Mutating a minibinder against ribosomal protein uL22

The target was the bacterial large ribosomal subunit protein uL22.

Target sequence: MPALARAVARHVRMTPRKVGYVALPLRKQTVAAALVQLSVTNRRAAKPLVKLLASAFANARQRHPELREEDVIISKLVADEGPRWKRFRAAAFGRAAPILKRTTHITVELEKKP

Starting binder sequence: SEDEEQIEERAKIILNVVKNYKKKNPKASKKKLSKVFEALLKKVEKIHKKQAEEEGVDEEEEEFFLRLVKRLKELFLEFLAQQ

This is the structural model for those sequences.
């Protein structure tokens, strides 16, 4: 009933759409399979997802040290919009122009494999 | 370089599939481990092929993938020699 473990990555400097694209094939896979998928994927979102999965799996192992990555599945993996932040870039004629950068909050929950 | 570090990290993550198989199956022969690794390589190649078909892959990305597979094979042979 409750998740085996949970982790959140906040303020990831990517749009939720870009994160979601990489995350979509990972749902319902074992942590082991997801890590392989991410390790072959040459996308910017792969690195924060690897870190997030490693963190969630470490949380699971804290309570259950015997668990292996192939014994645990990804029951929830969602990308929600985070706050935007302001950056400045050079504009014409020596001026700076503001731009707004989107961020993403990524939540993962793990379950023991049936 | 930074690419070499990423290739090493990624190859080690992928190889863990075989190492974990050996932990679960300590009596597995070198022949069986090689069959597990071959299946893993097919999965790895399938993931890359699917990405290339859906989004395209440029020459730099293809070179990175080929180097990843080469390093993965090297790490597997080193692992196998220790068994």

All structures and effects on binding were computed, not measured, and may be mistaken.

The first mutant was I47E, in helix 2 of the binder, where Ile47 lay against the target's Gln37 and Val40. It ranked far lower than the starting design, which remained the running best. The model could no longer place the binder with confidence. A likely reason was that glutamate put a charge against the nonpolar side chain of Val40, where it would lose water without gaining a partner.

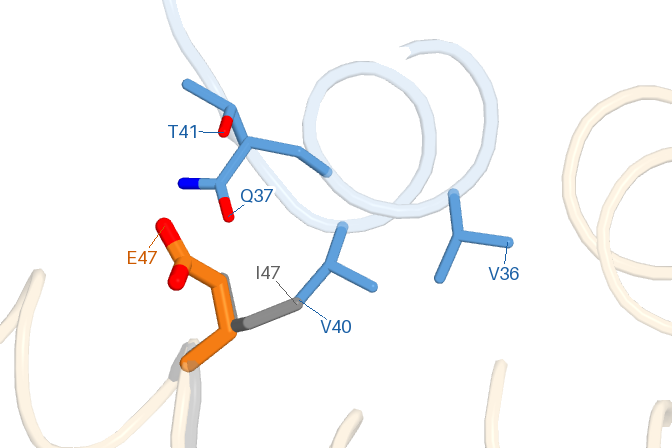
I47E laid onto the earlier pose, with the old side chain gray, the new one orange, and target residues Val36, Gln37, Val40 and Thr41 blue. The close-ups each come from a single predicted structure, whose polar contacts are dashed; the description keeps to bonds found in a majority of the models.

N20D/Q51L changed two binder helices at once. Asn20 in helix 1 had grazed the target's Glu69 and Glu70, and Gln51 in helix 2 had only brushed the target stretch from Val40 to Arg43. The calculation favored the pair, and it became the running best. Leu51 now rested on the target's Arg43, which also gained a hydrogen bond from the backbone of binder Gly56. Asp20 sat close to the two like-charged glutamates, so the leucine seemed the more plausible source of the gain, though this mutant could not separate them.

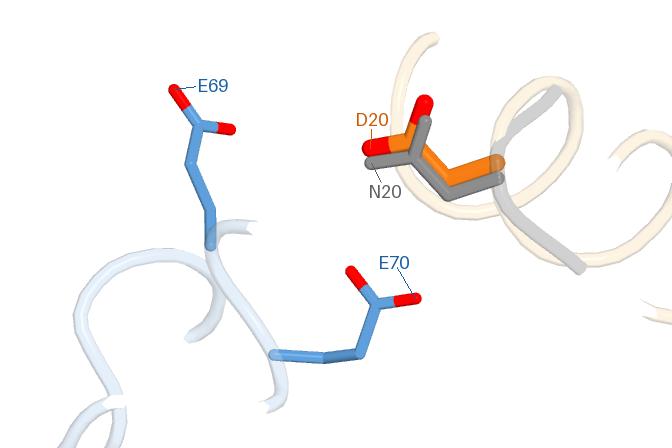
N20D beside the target's Glu69 and Glu70.

Next came I13M/H48F. Binder Ile13, in helix 1, had leaned on the target's Leu35, while His48, in helix 2, had made only slight contact with target Val40. By the model, this mutant was much less likely to bind, and it was dropped. No reliable pose emerged. The flexible methionine may have fitted Leu35 poorly, or the phenylalanine may have crowded Val40, but neither was tested alone.

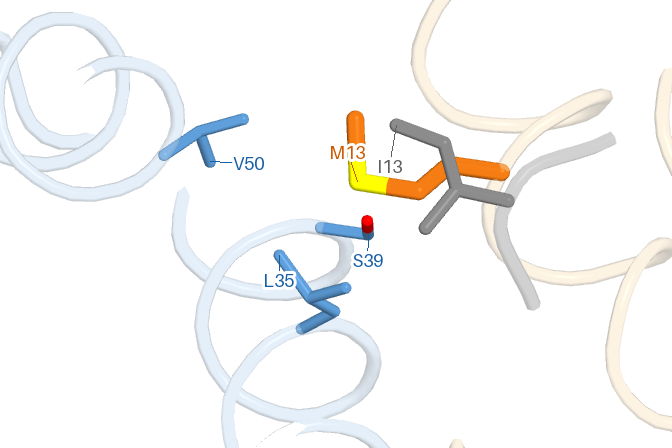
I13M with target residues Leu35, Ser39 and Val50.

L51F put an aromatic ring in place of the binder leucine that rested on the target's Arg43. Predicted affinity was lower, so Leu51 stayed. Phe51 reached both Thr41 and Arg43 of the target, but binder Lys24 came away from target Arg68. The larger side chain may have shifted the binder enough to cost contact elsewhere.

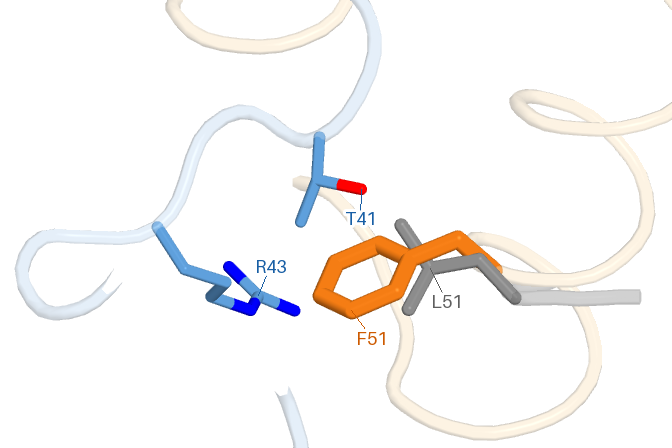
L51F against the target's Thr41 and Arg43.

In helix 2 of the binder, E55D shortened a glutamate that formed a salt bridge with the target's Arg43. The mutant ranked lower than the running best and was set aside. Its placement on the target was uncertain. Since aspartate keeps the charge but has one methylene fewer, the result suggested that reach mattered for this salt bridge.

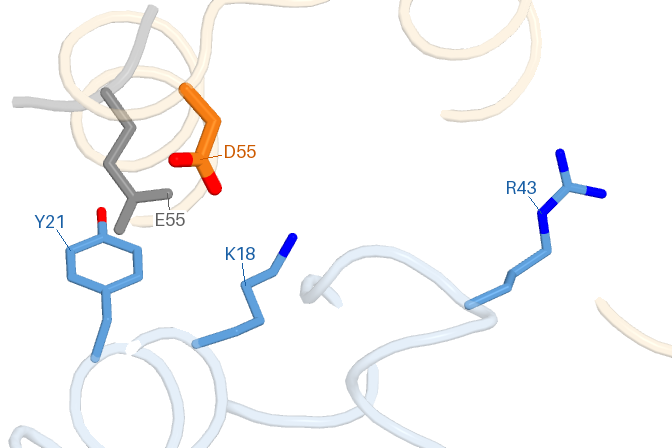
E55D near target residues Lys18, Tyr21 and Arg43.

I14L/E38N combined a mutation at binder Ile14, which sat in helix 1 against the target's Val36 and Ser39, with one at Glu38, a helix 2 residue without lasting target contact. The calculation strongly disfavored it, and neither mutation was kept. The model found no dependable arrangement of the complex. Ile14 was the more obvious suspect, because leucine branches at a different carbon and fills space differently. However, asparagine is a poor helix former and could also have contributed.

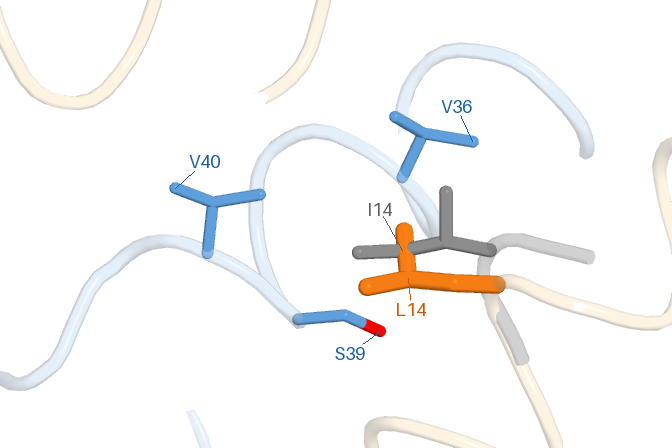
I14L with the target's Val36, Ser39 and Val40.

V57E placed a charge in the binder loop between helices 2 and 3, where Val57 had made no consistent contact with the target. Predicted affinity was much higher, and this mutant became the running best. Glu57 made no consistent contact either. Elsewhere, binder Gln6 gained a hydrogen bond to target Asn42, and binder Leu51 moved from target Arg43 to Thr41. These contacts did not clearly explain so large a gain. Glutamate may have suited an exposed loop better, or added a longer-range attraction to Arg43.

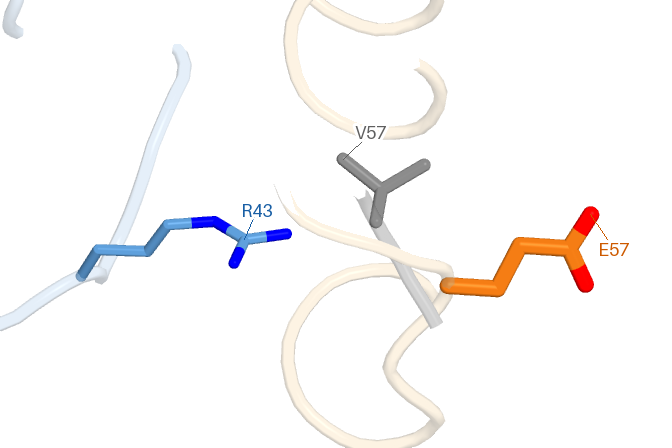
V57E and the target's Arg43.

L51Q returned binder position 51 to its original glutamine, replacing a leucine that now lay on the target's Thr41. This mutant ranked far lower, and the leucine was retained. The complex had no well-defined pose. As a single mutation, it isolated the value of Leu51 in this background and supported the idea that a nonpolar side chain there had helped the earlier double mutant.

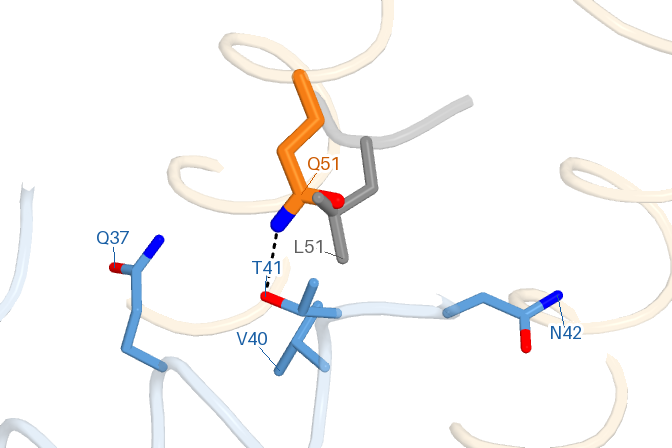
L51Q among target residues Gln37, Val40, Thr41 and Asn42.

D20R reversed the charge of binder Asp20, which sat in helix 1 near the target's acidic Glu69. The model rated the mutant less likely to bind, and Asp20 was kept. Arg20 did form salt bridges with target Glu69 and Glu70, but binder Lys24, one turn along the helix, lost its contacts with target Arg68 and Glu70. The long arginine may have displaced its neighbor, so that the new salt bridges cost more than they gave.

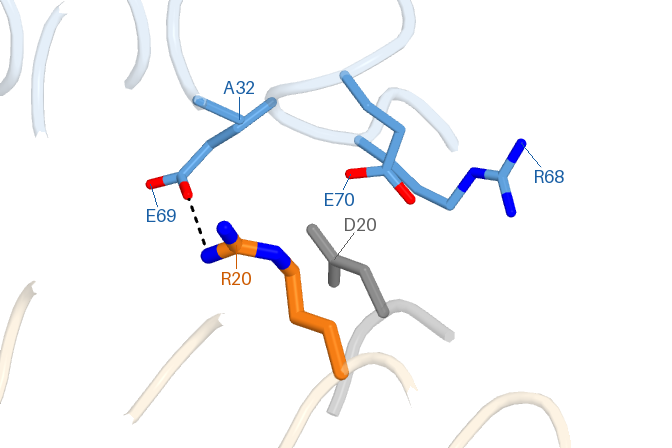
D20R with the target's Ala32, Arg68, Glu69 and Glu70.

R10S was made in helix 1, where binder Arg10 lay on the target's Ser39 and hydrogen-bonded to the backbone of Leu38, Ser39 and Thr41. It was heavily disfavored by the calculation and was not carried forward. The binder took a different pose, with Ser10 only skimming target Val22 and Ala45. Arginine can donate several hydrogen bonds to the free carbonyls at the end of a helix, and serine was probably too short to anchor the binder that way.

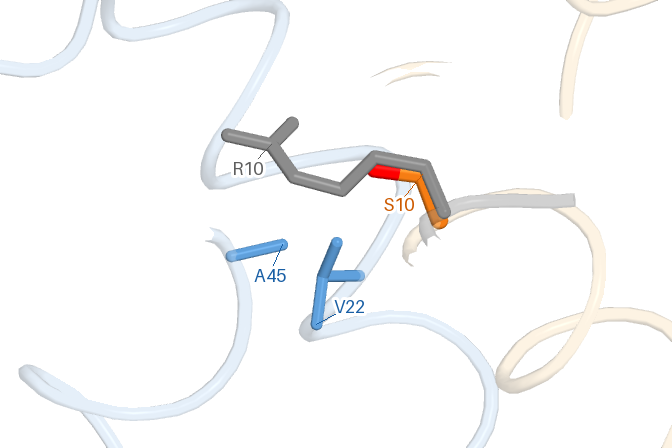
R10S near target Val22 and Ala45, with the old binder laid onto the new pose.

E61H altered helix 3 of the binder. Glu61 had hydrogen-bonded to the target's Thr41 and to the backbone of Asn42, while lying against Thr41 and Arg43. The mutant ranked higher and took over as the running best. His61 settled on target Asn42, binder Leu51 gained contact with target Val40, and binder Glu55 regained its packing and hydrogen bond with target Tyr21. The hydrogen bonds from binder Gln6 and Gly56 were lost, as was the packing of Glu55 on target Arg43. Histidine seemed to allow a better seating of helix 2 that outweighed the lost polar contacts.

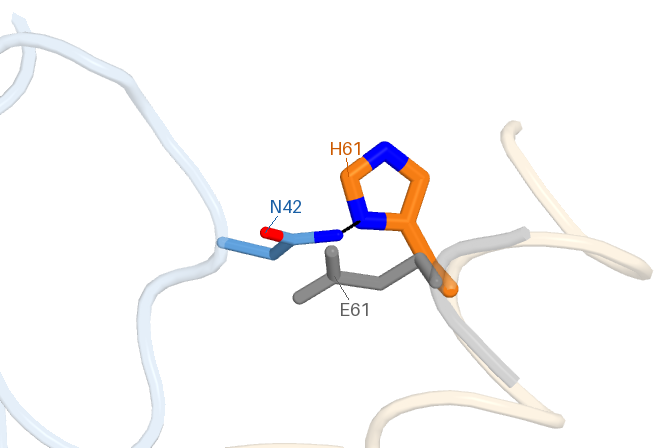
E61H at the target's Asn42, with the old binder laid onto the new pose.

H61Y then enlarged the binder ring that rested on the target's Asn42. Predicted affinity was lower, and His61 remained. Tyr61 kept that contact and added a hydrogen bond to the backbone of target Val40, but Val40 exchanged its contact with binder Val44 for one with Phe64. The longer ring may have disturbed the packing around Val40, making compact histidine the best fit of the three residues seen here.

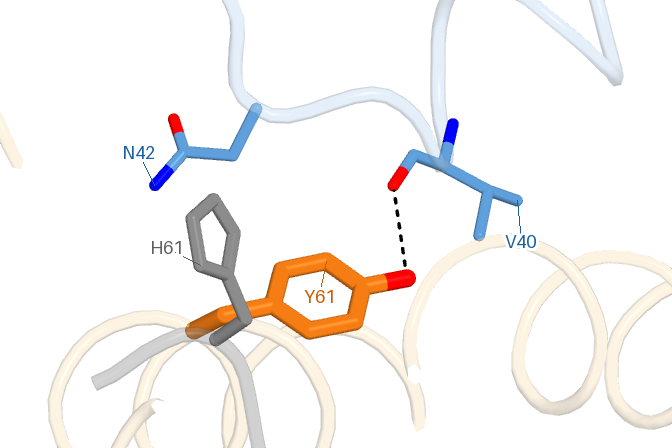
H61Y beside target residues Val40 and Asn42.

With I47F, an aromatic side chain replaced the helix 2 isoleucine that covered the target's Val36, Gln37 and Val40. The mutant was far less likely to bind, by the model, and was discarded. Phe47 still met Gln37 and Val40 but left Val36 and extended to target Pro25 and Leu26, while binder Glu55 lost its hydrogen bond to target Tyr21. Together with I47E, this suggested that the site needed a side chain both nonpolar and moderate in size.

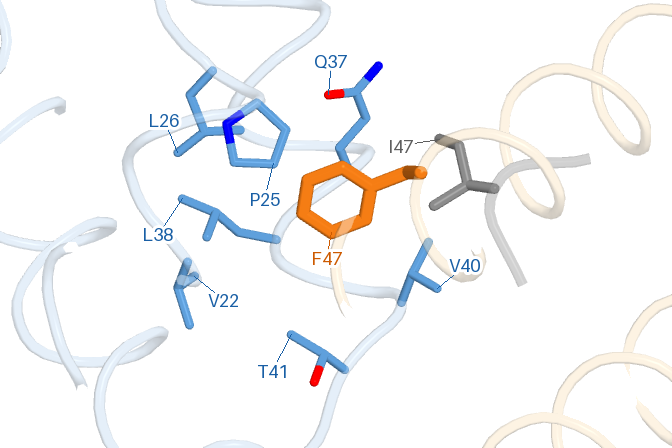
I47F among target residues including Pro25, Leu26, Gln37 and Val40.

L68V trimmed a leucine in binder helix 3 that pressed on the target's Val40. It ranked far below the running best, so Leu68 was kept. Val68 fell short of Val40 and only grazed target Ser39. Binder Val44 also came off Val40 and binder Leu51 left target Thr41, although binder Phe64 moved onto Val40. The shorter side chain probably loosened the nonpolar cluster there, and valine's weaker preference for helices may have added to the cost.

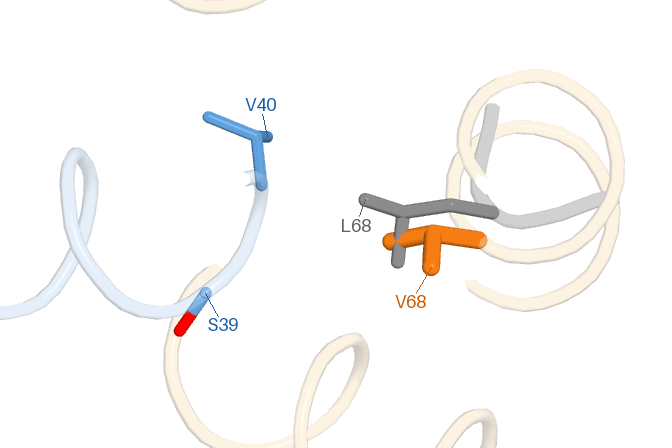
L68V with the target's Ser39 and Val40.

R10M exchanged binder Arg10, with its hydrogen bonds to the target backbone at Leu38, Ser39 and Thr41, for a long, uncharged side chain. Predicted affinity was much lower, and the running best stood. The model did not settle on a trustworthy pose. Methionine resembles the stalk of arginine but has no side-chain hydrogen-bond donors, which suggested that length alone was not enough.

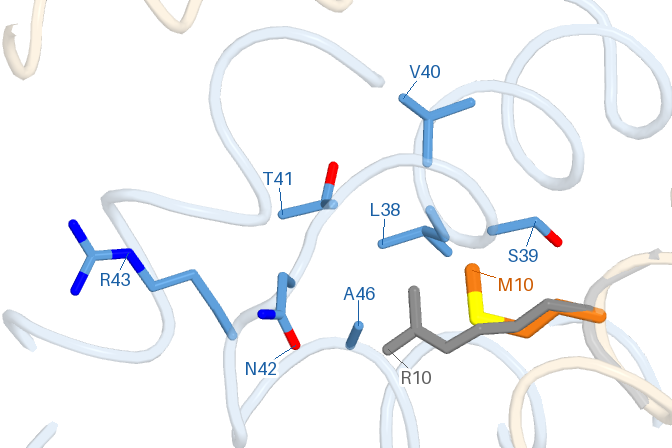
R10M laid onto the earlier pose, with target residues Leu38 to Arg43 and Ala46.

R10A/K19D made two mutations in binder helix 1, at the arginine that met the target backbone around Ser39 and at a lysine with no stable target contact. The calculation disfavored the pair by a wide margin, and both were left behind. The binder's position could not be assigned with confidence. Loss of the arginine's hydrogen bonds would fit the other results at position 10, although an effect of Asp19 could not be excluded.

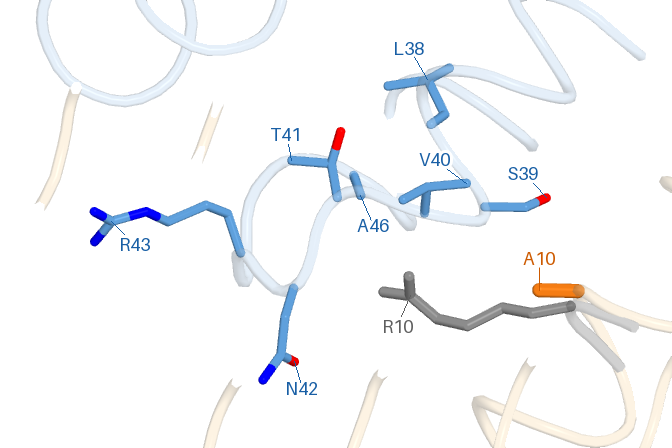
R10A laid onto the earlier pose, beside the target's Leu38 to Arg43 and Ala46.

In K23F/L51M, the mutated binder residues were Lys23 of helix 1, which just reached the target's Arg68, and Leu51 of helix 2, which lay on target Val40 and Thr41. The mutant ranked lower and was not adopted. Phe23 lay against Arg68 and Met51 kept both of the leucine's partners, but binder Arg10 lost its hydrogen bond to the backbone of target Leu38. Either mutation might have nudged that anchor out of position.

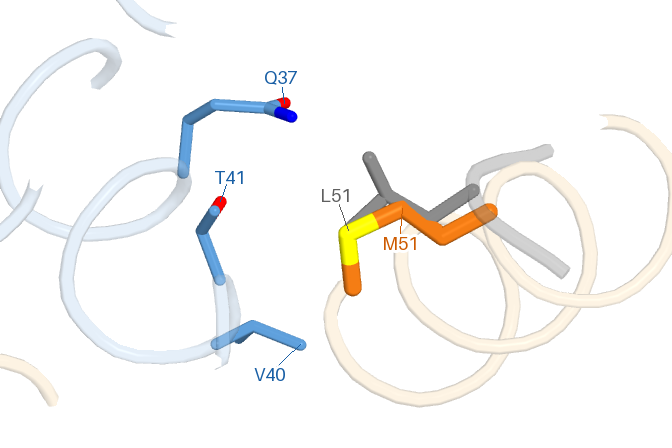
L51M with target residues Gln37, Val40 and Thr41.

R10Y put a hydroxyl-bearing ring where binder Arg10 rested on the target's Ser39 and bonded to the surrounding backbone. By the model, it was much less likely to bind, and Arg10 stayed. No convincing pose was found. A single hydroxyl on a rigid ring presumably could not replace the charge and the several donors at the tip of arginine.

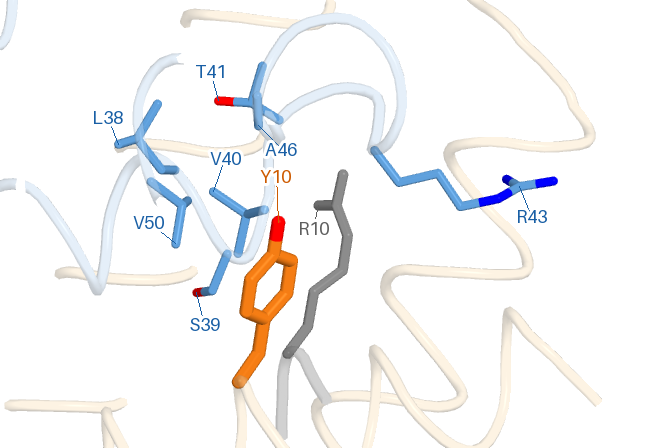
R10Y near target residues including Leu38, Ser39, Thr41 and Ala46.

The best design overall was N20D/Q51L/V57E/E61H. It ranked far higher than the starting design, and its interface was predicted with confidence.

Final binder sequence: SEDEEQIEERAKIILNVVKDYKKKNPKASKKKLSKVFEALLKKVEKIHKKLAEEEGEDEEHEEFFLRLVKRLKELFLEFLAQQ

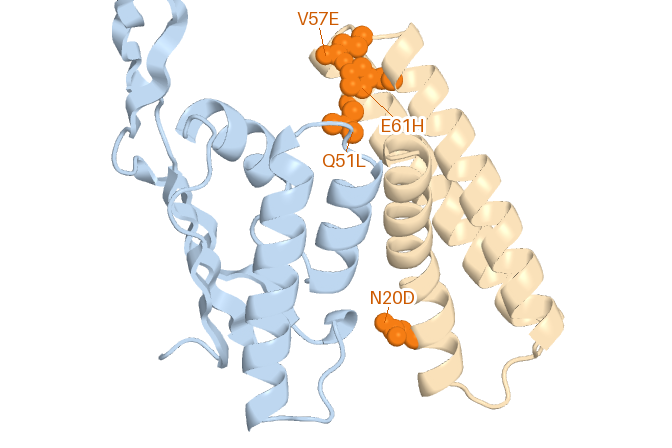
The whole final complex, with the target pale blue, the binder pale orange, and the side chains that differ from the start as orange spheres.

Against this target, the predictions favored a binder that held the end of the target helix at Leu38 to Thr41 and surrounded Val40 with nonpolar side chains. Binder position 10 needed arginine, apparently for its hydrogen bonds to the target backbone, and every mutant lacking it ranked far lower. Binder Val44, Ile47, Leu51, Phe65 and Leu68 enclosed target Val40. Among the residues tried, isoleucine was preferred at 47 and leucine at 51 and 68. Binder Ile13 and Ile14 extended the contact to target Leu35 and Ser39, though each was changed only in a double mutant.

Around that core, the predictions favored a full-length glutamate at binder position 55, reaching the target's Arg43 and Tyr21, along with glutamate at loop position 57 and histidine at 61 against target Asn42. They argued against a charge at 47, glutamine at 51, bulkier rings at 47, 51 or 61, and shorter side chains at 55 or 68. They also preferred aspartate to arginine at 20 despite the acidic target residues nearby. An added salt bridge or hydrogen bond was no guarantee of higher predicted affinity, especially when neighboring packing was lost with it.